The target is a bacterial DUF4240 domain-containing protein.

Target sequence: MNEEKFWQLIEQIDREALEDGDADAAVEPLTEALAELPVKDIKGFEECLAQALYQLDGKVFADHAGNSGKSDDGFLYARCFVVGSGKATYDSVLADPTLMPDQTDAWLEELLSVAPEAWSGKTGRDTDDWDFTASVDYETGSNSAAWPG

Starting minibinder sequence: QRFPSTPEEREKRRQHRKVARRYLLRYKEAGPGEQERLIAEMFEELVRRGVLEPDDDDAYRRFRDYYRRRWAKYRRRQ

Predicted starting complex, target first:
Amino acid sequence: MNEEKFWQLIEQIDREALEDGDADAAVEPLTEALAELPVKDIKGFEECLAQALYQLDGKVFADHAGNSGKSDDGFLYARCFVVGSGKATYDSVLADPTLMPDQTDAWLEELLSVAPEAWSGKTGRDTDDWDFTASVDYETGSNSAAWPG
Amino acid sequence: QRFPSTPEEREKRRQHRKVARRYLLRYKEAGPGEQERLIAEMFEELVRRGVLEPDDDDAYRRFRDYYRRRWAKYRRRQ
């Protein structure tokens, strides 16, 4: 999976459903598109997602995320929303942290479920059996260099 | 000073999200009384797993209010 393909897949997210507040429905077309790909590409998507989230895991972004930046999960979900908004938005936020969304309606936790659920749909196996680990951890605080103490 | 979360804390958060996803799928199909019971059941499961360690009498209320807000569009009222 290269980064160009990753961002093309992100464009499958249904923006209208997201605006309607149905984030689960918003990611469903992406999950379906992933389920048509080889397992290696589903894992490659997870790797690209983890790398993109890791890049946003830093104090400068959290400081501009409002209440979302004060909670480890809230900040992760806000970062997911930025990635799910597409490459142009992602690049803009990386270049200017003041563009971080700062409201809880700008969360996209459901993006974290698409790879394991696509894999489950493709293989017929339960998502509890999904054990792929990306090369970076995207949980808040994992990019320790970006969190000066 | 804020310190980075530990690997153990990160694993607990991953487990929490995995459990919450399973309960959401049931919640979407449930009637209003069952929806409230599912949130309580999820809390109890997370405590049993050691994912949540409640430290005051308001822990369940905060948990419930959080998921009521997060899942508001699926909530059914009688």
């Amino acid at each position: 999976m290269n980064e160009e393909k990753f961002w093309q897949l992100i464009e499958q997210i249904d923006r209208e459903a997201l605006e309607d507040g149905d984030a689960d429905a918003a990611v469903e077309p992406l999950t379906e598109a992933l389920a048509e790909l080889p397992v290696k590409d589903i894992k490659g998507f997870e790797e690209c997602l983890a790398q993109a989230l890791y890049q946003l895991d830093g104090k400068v972004f959290a400081d501009h995320a409002g209440n979302s930046g004060k909670s480890d999960d809230g900040f992760l979900y806000a970062r997911c929303f930025v990635v799910g908004s597409g490459k142009a938005t992602y690049d803009s936020v990386l270049a200017d942290p003041t563009l971080m969304p700062d409201q809880t309606d700008a969360w996209l936790e459901e993006l974290l479920s698409v790879a394991p659920e696509a894999w489950s749909g493709k293989t017929g196996r339960d998502t509890d059996d999904w054990d792929f680990t990306a090369s970076v951890d995207y949980e808040t605080g994992s990019n320790s260099a970006a969190w000066p103490g | 000073q804020r310190f980075p979360s530990t690997p153990e804390e990160r694993e607990k958060r991953r487990q929490h999200r995995k459990v919450a996803r399973r309960y959401l799928l049931r919640y979407k199909e449930a009637g209003p009384g069952e929806q409230e019971r599912l949130i309580a059941e999820m809390f109890e499961e997370l405590v049993r797993r050691g994912v949540l360690e409640p430290d005051d009498d308001d822990a369940y209320r905060r948990f419930r209010d959080y998921y009521r807000r997060r899942w508001a569009k699926y909530r059914r009222r009688q």

All structures and binding effects described here are computed predictions, not laboratory measurements.

## Variant 1: R10L and R17G

Both mutations fall in the binder's first helix. Arg10 forms a salt bridge with target Asp137 and lies against Glu139, while Arg17 pairs with target Asp73 and Glu139 and rests against Tyr77, Glu109 and Leu112. The predicted effect is strongly negative, so the starting design remains the running best. The variant has no reliable placement on the target. Losing positive charge beside these acids is a likely cause, though the mutations cannot be judged separately.

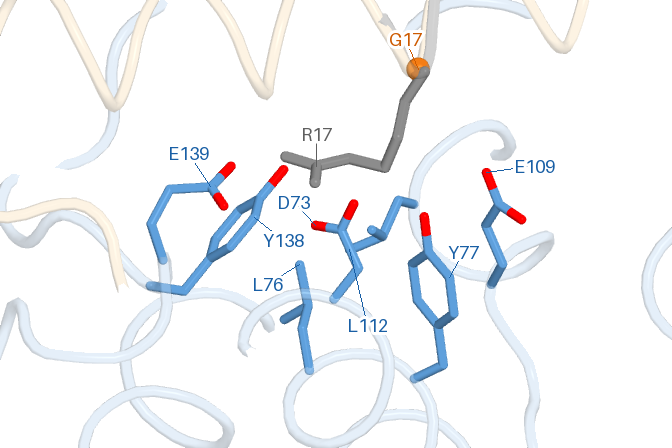
R17G laid onto the earlier pose near target Asp73, Tyr77 and Glu139, with the old side chain gray, the new residue orange and target residues blue. The close-ups each come from a single predicted structure, whose polar contacts are dashed; the description keeps to bonds found in a majority of the models.

## Variant 2: S5N and R70H

Binder Ser5, in the opening loop, hydrogen-bonds to the backbone of target Thr140. Arg70, in the third helix, lies against target Trp107 and pairs with Glu109. Predicted affinity is about unchanged, and neither mutation is kept. Asn5 preserves the backbone bond, and His70 hydrogen-bonds to Glu109. Elsewhere, binder Lys18 reaches target Asp128, while binder Arg17 and Lys73 lose some packing. These polar replacements seem to do enough of the original work.

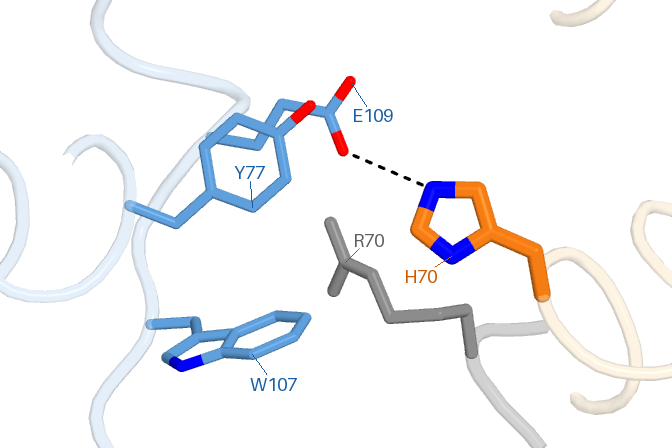
R70H beside target Tyr77, Trp107 and Glu109.

## Variant 3: R21E and R70N

Arg21, in the binder's first helix, forms salt bridges with target Asp24 and Glu117, and Arg70 meets target Trp107 and Glu109. This variant is predicted to bind far more weakly and is dropped. No dependable bound structure emerges. Glu21 would put a negative charge between target carboxylates, making repulsion plausible, but shortening residue 70 may also contribute.

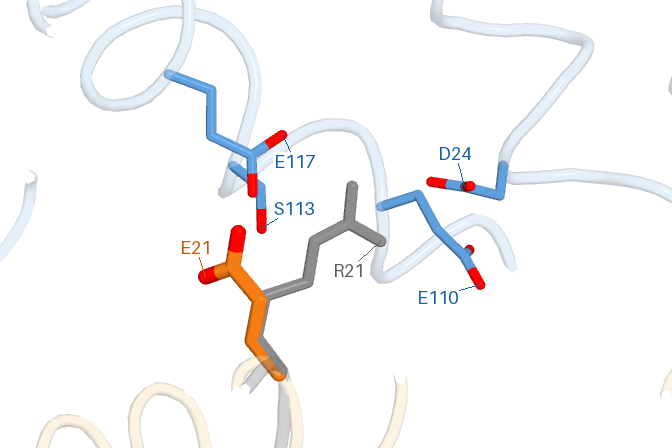
R21E laid onto the earlier pose near target Asp24, Ser113 and Glu117.

## Variant 4: R13Y and R17M

Binder Arg13, in the first helix, sits against target Asp72 and Asp73 and pairs with the former. A turn along, Arg17 bridges target Asp73 and Glu139. Predicted affinity falls sharply, and the running best stands. How the variant would dock is uncertain. Tyrosine and methionine offer bulk without charge, which suggests that filling space is insufficient at this acidic patch.

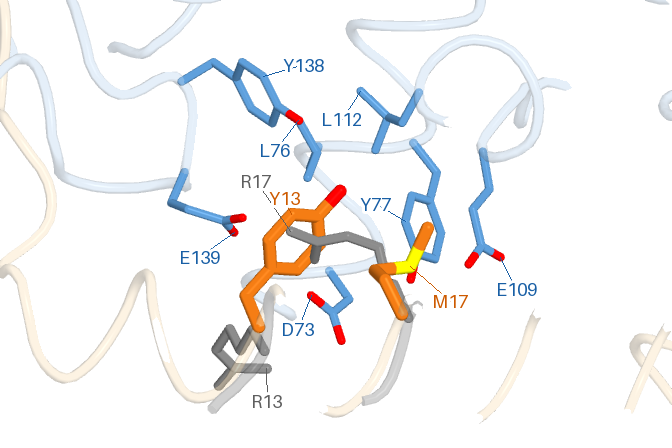
R17M and R13Y laid onto the earlier pose near target Asp73, Tyr77 and Glu139.

## Variant 5: R2Y and V19I

Arg2, in the binder's opening loop, forms a salt bridge with target Asp72, while Val19 in the first helix makes no consistent contact. The predicted effect is positive, and the variant becomes the running best. Tyr2 nestles against target Lys70, Ser71, Asp72, Thr140 and Trp147. Ile19 still has no steady partner, and binder Lys18 now meets target Asp128. An aromatic ring may suit this mixed surface better than a charge does, although a contribution from V19I cannot be excluded.

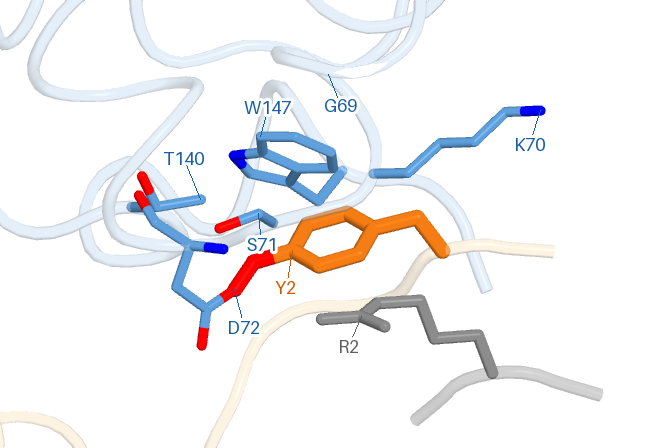
R2Y near target Lys70, Asp72, Thr140 and Trp147, with the old binder laid onto the new pose.

## Variant 6: R17T

Only binder Arg17 changes. In the running best it pairs with target Asp73 and Glu139 and leans on Tyr77. Binding is predicted to be much weaker, so arginine stays. The complex is too uncertain to assign new contacts. This result isolates the importance of position 17, where threonine probably lacks both the reach and the charge to engage the acids. Its branching near the backbone is also less favorable in a helix.

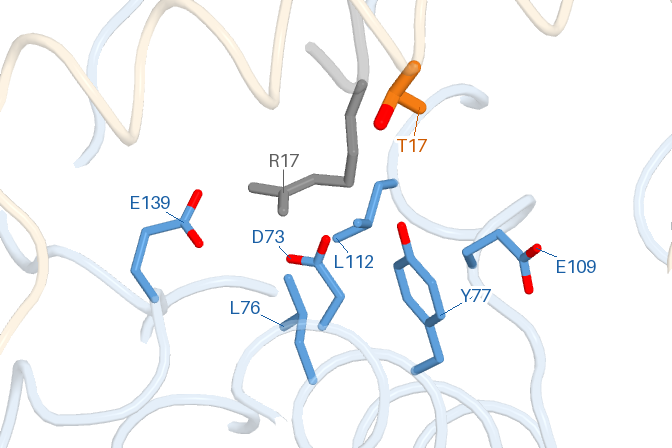
R17T with target Asp73, Tyr77, Glu109 and Glu139.

## Variant 7: K73P

Lys73, late in the binder's third helix, hydrogen-bonds to the backbone of target Gly21 and lies against Gly21 and Asp22. Predicted affinity rises, and K73P joins R2Y and V19I in the running best. Pro73 only grazes Gly21, so the local contacts do not explain the gain. Farther away, binder Phe3 gains packing with target Thr140 and Trp147, binder Arg10 hydrogen-bonds to target Ser142, and binder Lys18 leaves target Asp128. Proline may alter the end of the helix and let the binder settle differently.

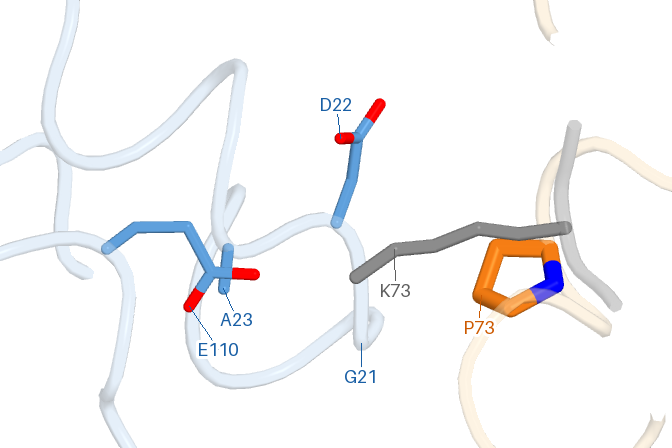
K73P beside target Gly21, Asp22 and Ala23.

## Variant 8: R17D and R22N

Binder Arg17 bridges target Asp73 and Glu139, and Arg22, farther along the first helix, pairs with target Asp128. The predicted effect is strongly negative, and both mutations are discarded. No trustworthy binding arrangement is found. Aspartate at 17 would face acids with a like charge, which could explain the loss alone, so the cost of R22N remains unknown.

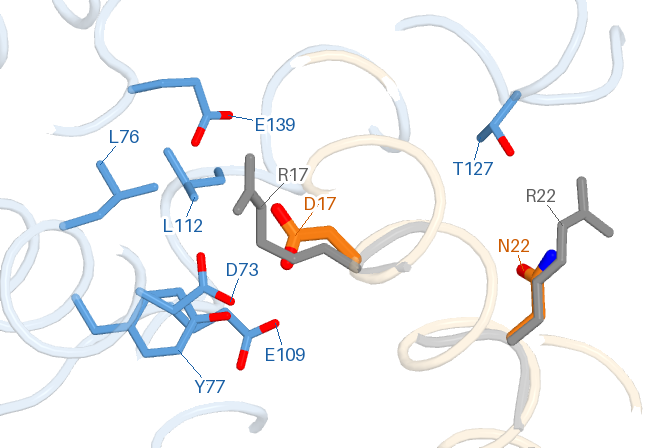
R17D and R22N laid onto the earlier pose near target Asp73, Thr127 and Glu139.

## Variant 9: R14N and R21H

In the binder's first helix, Arg14 pairs with target Asp137, and Arg21 with target Asp24 and Glu117. Predicted affinity falls steeply, leaving the running best in place. Asn14 has no lasting contact. His21 touches and hydrogen-bonds to target Ser113 and Glu117 but misses Asp24. Binder Ser5 gains a hydrogen bond to target Asp72, while binder Phe3 leaves target Lys70, Ser71 and Asp72. The new hydrogen bonds apparently cannot make up for the lost salt bridges and packing.

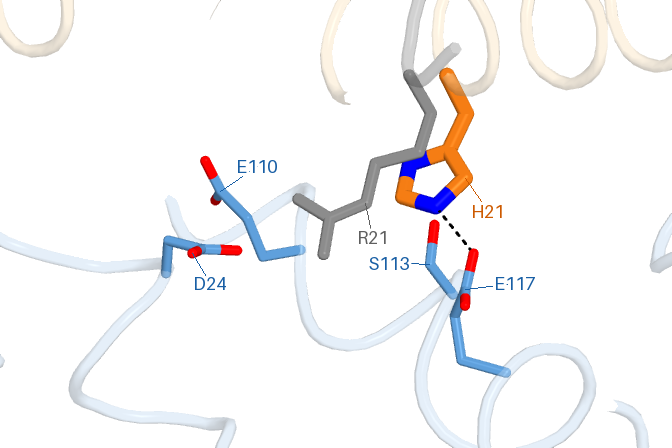
R21H among target Asp24, Ser113 and Glu117.

## Variant 10: Q1E and Y74L

Binder Gln1 has no regular partner, while Tyr74 in the third helix rests against target Asp22 and hydrogen-bonds to it. The variant is predicted to bind more weakly and is set aside. Glu1 stays unengaged, and Leu74 touches target Asp24 instead. Binder Lys28 gains a salt bridge with target Glu28, and binder Arg10 loses its bond to target Ser142. Removing the tyrosine hydroxyl may be responsible, as may adding negative charge near an acidic target.

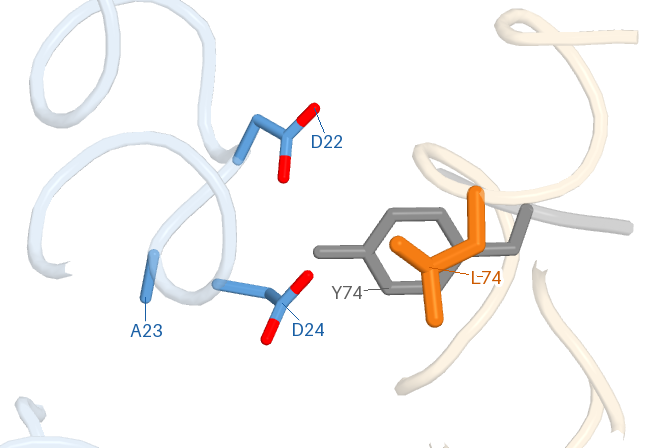
Y74L beside target Asp22, Ala23 and Asp24.

## Variant 11: R22H and Y66F

Binder Arg22 forms a salt bridge with target Asp128, and Tyr66 in the third helix just brushes target Tyr77 and Trp107. Predicted affinity falls, so neither mutation carries forward. His22 hydrogen-bonds to Asp128, and Phe66 retains only a faint contact with Trp107. Binder Phe3 loses packing, although binder Arg13, Arg70 and Tyr74 add contacts with target Asp73, Glu110 and Asp24, respectively. Trading a charged pair for a hydrogen bond is a plausible cost, but Y66F could share the blame.

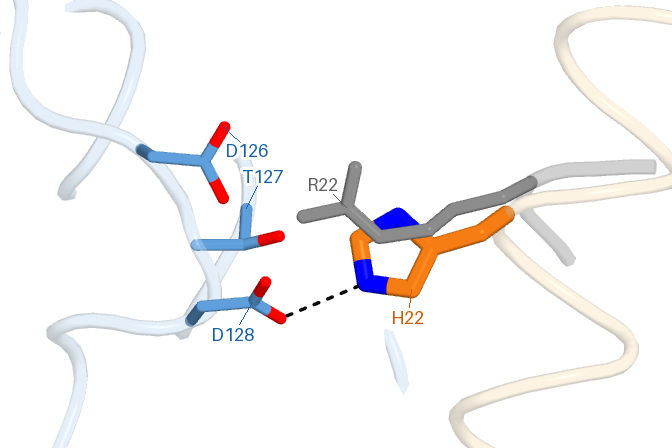
R22H near target Asp126, Thr127 and Asp128.

## Variant 12: R77A

Arg77, in the binder's tail, has no sustained contact with the target. The predicted effect is about neutral, and the running best is retained. Ala77 is likewise unengaged, while binder Arg13 adds a salt bridge to target Asp73. Positive charge appears to matter much less where it has no acidic partner.

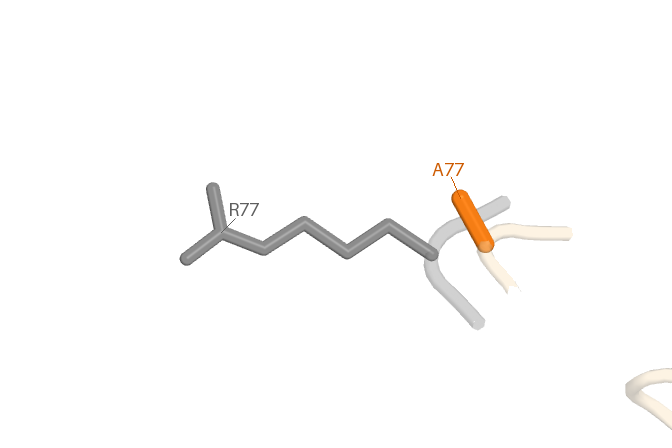
R77A, with no target residue close enough to draw.

## Variant 13: R17M and R70Y

Binder Arg17 pairs with target Asp73 and Glu139 while lying against Tyr77, Glu109 and Leu112. Binder Arg70 engages target Trp107 and Glu109. Far weaker binding is predicted, and the variant is rejected. Its position on the target is unresolved. Methionine could mimic arginine's greasy stem but not its charged tip, a likely explanation that also fits variant 4. The effect of Tyr70 cannot be separated out.

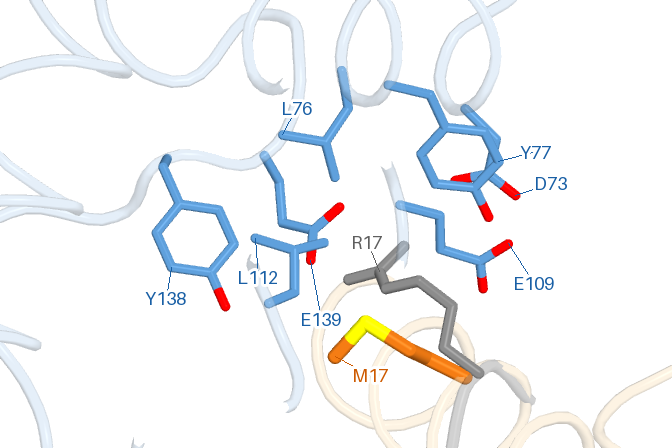
R17M laid onto the earlier pose near target Asp73, Leu112 and Glu139.

## Variant 14: R10E and R13E

Binder Arg10 pairs with target Asp137, touches Glu139 and hydrogen-bonds to Ser142. Binder Arg13 bridges target Asp72 and Glu139. Reversing both charges has a large negative predicted effect, and the arginines stay. No credible docking results, probably because the new glutamates repel the acids that previously held this part of the helix.

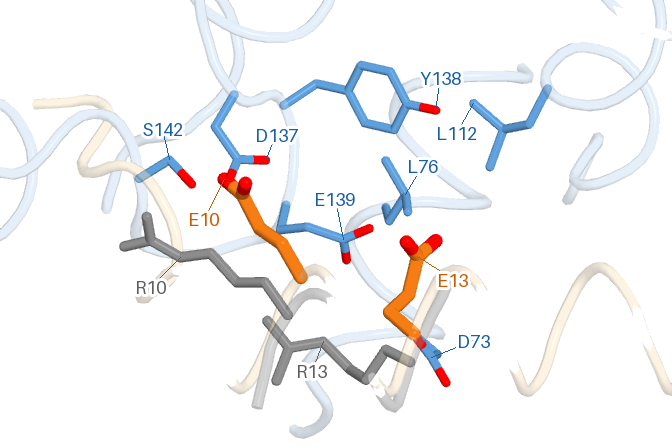
R13E and R10E laid onto the earlier pose near target Asp73, Asp137, Glu139 and Ser142.

## Variant 15: D65E

Asp65, in the binder's third helix, makes no persistent target contact. Predicted affinity holds roughly level, and the mutation is not adopted. Glu65 finds no partner either, as might be expected when a side chain outside the interface lengthens slightly and keeps its charge.

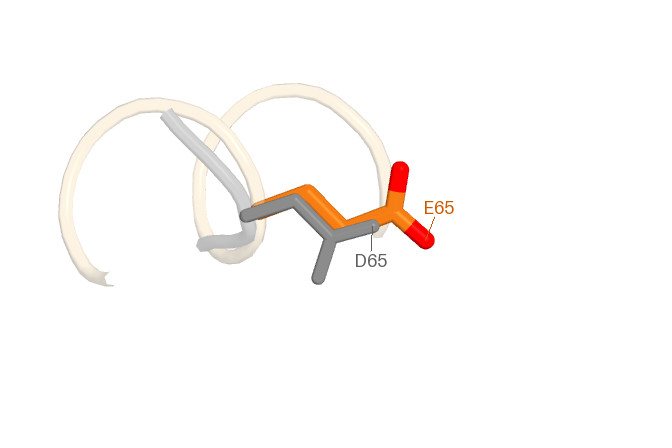
D65E, with no target residue within drawing distance.

## Variant 16: P4K and E29Y

Neither Pro4 in the binder's opening loop nor Glu29 in its first helix touches the target consistently. The variant is predicted to bind more tightly and becomes the running best. Lys4 and Tyr29 also lack steady contacts, though binder Ser5 gains a hydrogen bond to target Asp72. Direct contacts therefore explain little. Both mutations make the binder more positive, which may suit the acidic target, and removing proline may let the loop adjust.

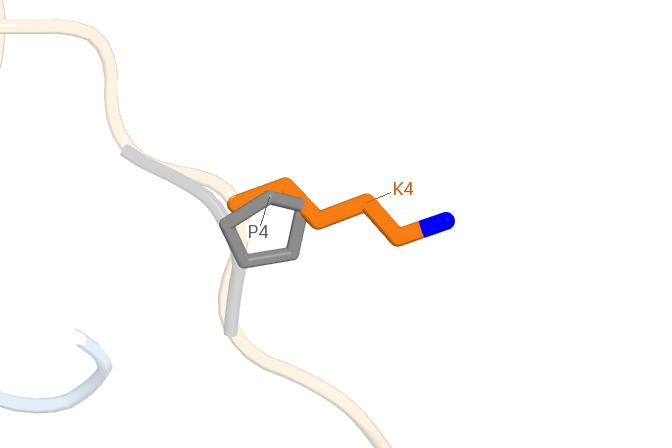
P4K, with no target residue near enough to show.

## Variant 17: R10Y

Binder Arg10 forms a salt bridge with target Asp137, lies against Glu139 and Ser142, and hydrogen-bonds to Ser142. Predicted affinity falls greatly, so the running best is unchanged. Tyr10 still touches Glu139 and bonds to the backbone of target Thr140, but the links to Asp137 and Ser142 disappear. Binder Arg17 also loses contact with target Glu109. This lone mutation suggests that packing and a neutral hydrogen bond cannot replace the charged group at position 10.

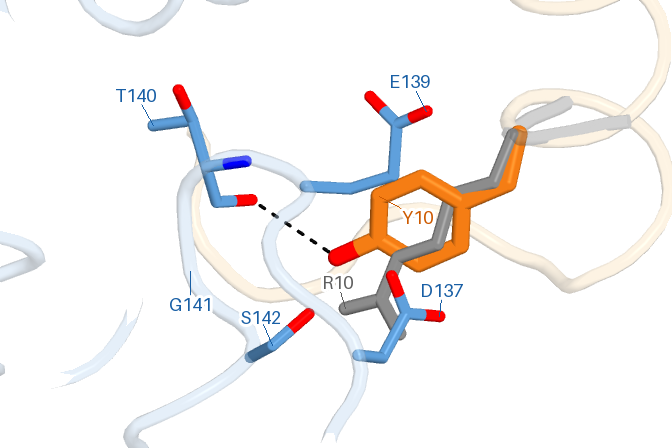
R10Y near target Asp137, Glu139, Thr140 and Ser142.

## Variant 18: Y2M and R21T

In the running best, binder Tyr2 now rests against target Lys59, Trp147 and Pro148. Binder Arg21 bridges target Asp24 and Glu117 and touches Ser113. The predicted effect is strongly negative, and neither mutation is kept. The binder cannot be placed with confidence. Short, neutral threonine probably cannot span the acids, in keeping with the other replacements of Arg21, though losing the ring at position 2 may add to the damage.

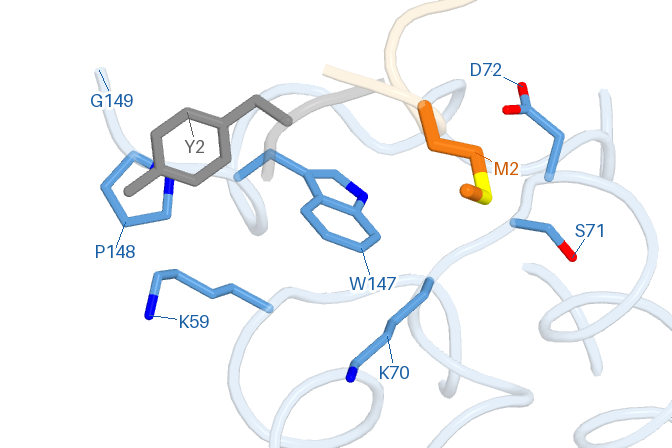
Y2M laid onto the earlier pose near target Lys59, Trp147 and Pro148.

## The overall best design

The best design is variant 16, which carries R2Y, P4K, V19I, E29Y and K73P. It is predicted to bind far more tightly than the start, and its interface is modelled with confidence.

Final sequence: QYFKSTPEEREKRRQHRKIARRYLLRYKYAGPGEQERLIAEMFEELVRRGVLEPDDDDAYRRFRDYYRRRWAPYRRRQ

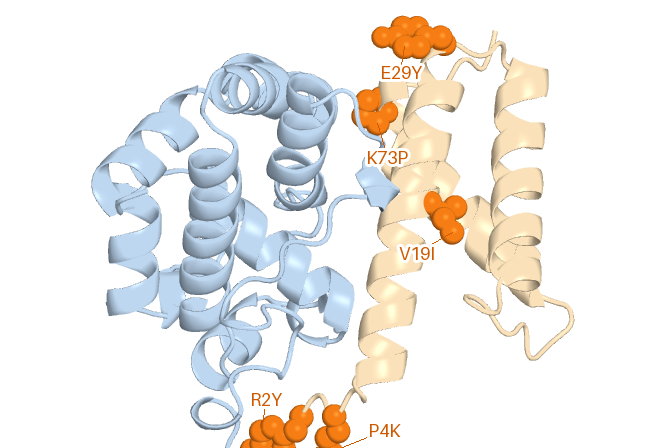
The whole final complex, with the target pale blue, the binder pale orange and side chains that differ from the start as orange spheres.

## What this target wants

The predictions favor a helix that presents arginines to the target's acids. Binder Arg10, at target Asp137 and Ser142, and binder Arg17, at target Asp73 and Glu139, have the clearest support, because replacing either alone is very costly. In the final model, binder Arg13 pairs with target Asp72, Asp73 and Glu139, Arg14 with target Glu139, Arg21 with target Asp24 and Glu117, and Arg22 with target Asp126 and Asp128. Long, positive side chains seem preferred at these positions too, although that evidence comes from paired mutations. Binder Lys28 also pairs with target Asp24 but is untested.

Around this charged center, the models favor aromatic residues at binder positions 2 and 3, near target Trp147, although no variant isolates either. They also appear to favor tyrosine at 74, which can hydrogen-bond to target Asp22. Binder position 70 tolerates histidine alongside S5N, position 73 does better with proline than lysine, and D65E and R77A make little difference. The main things to avoid are acidic residues facing the target's carboxylates and neutral replacements for the central arginines, even ones that preserve bulk or offer a hydrogen bond.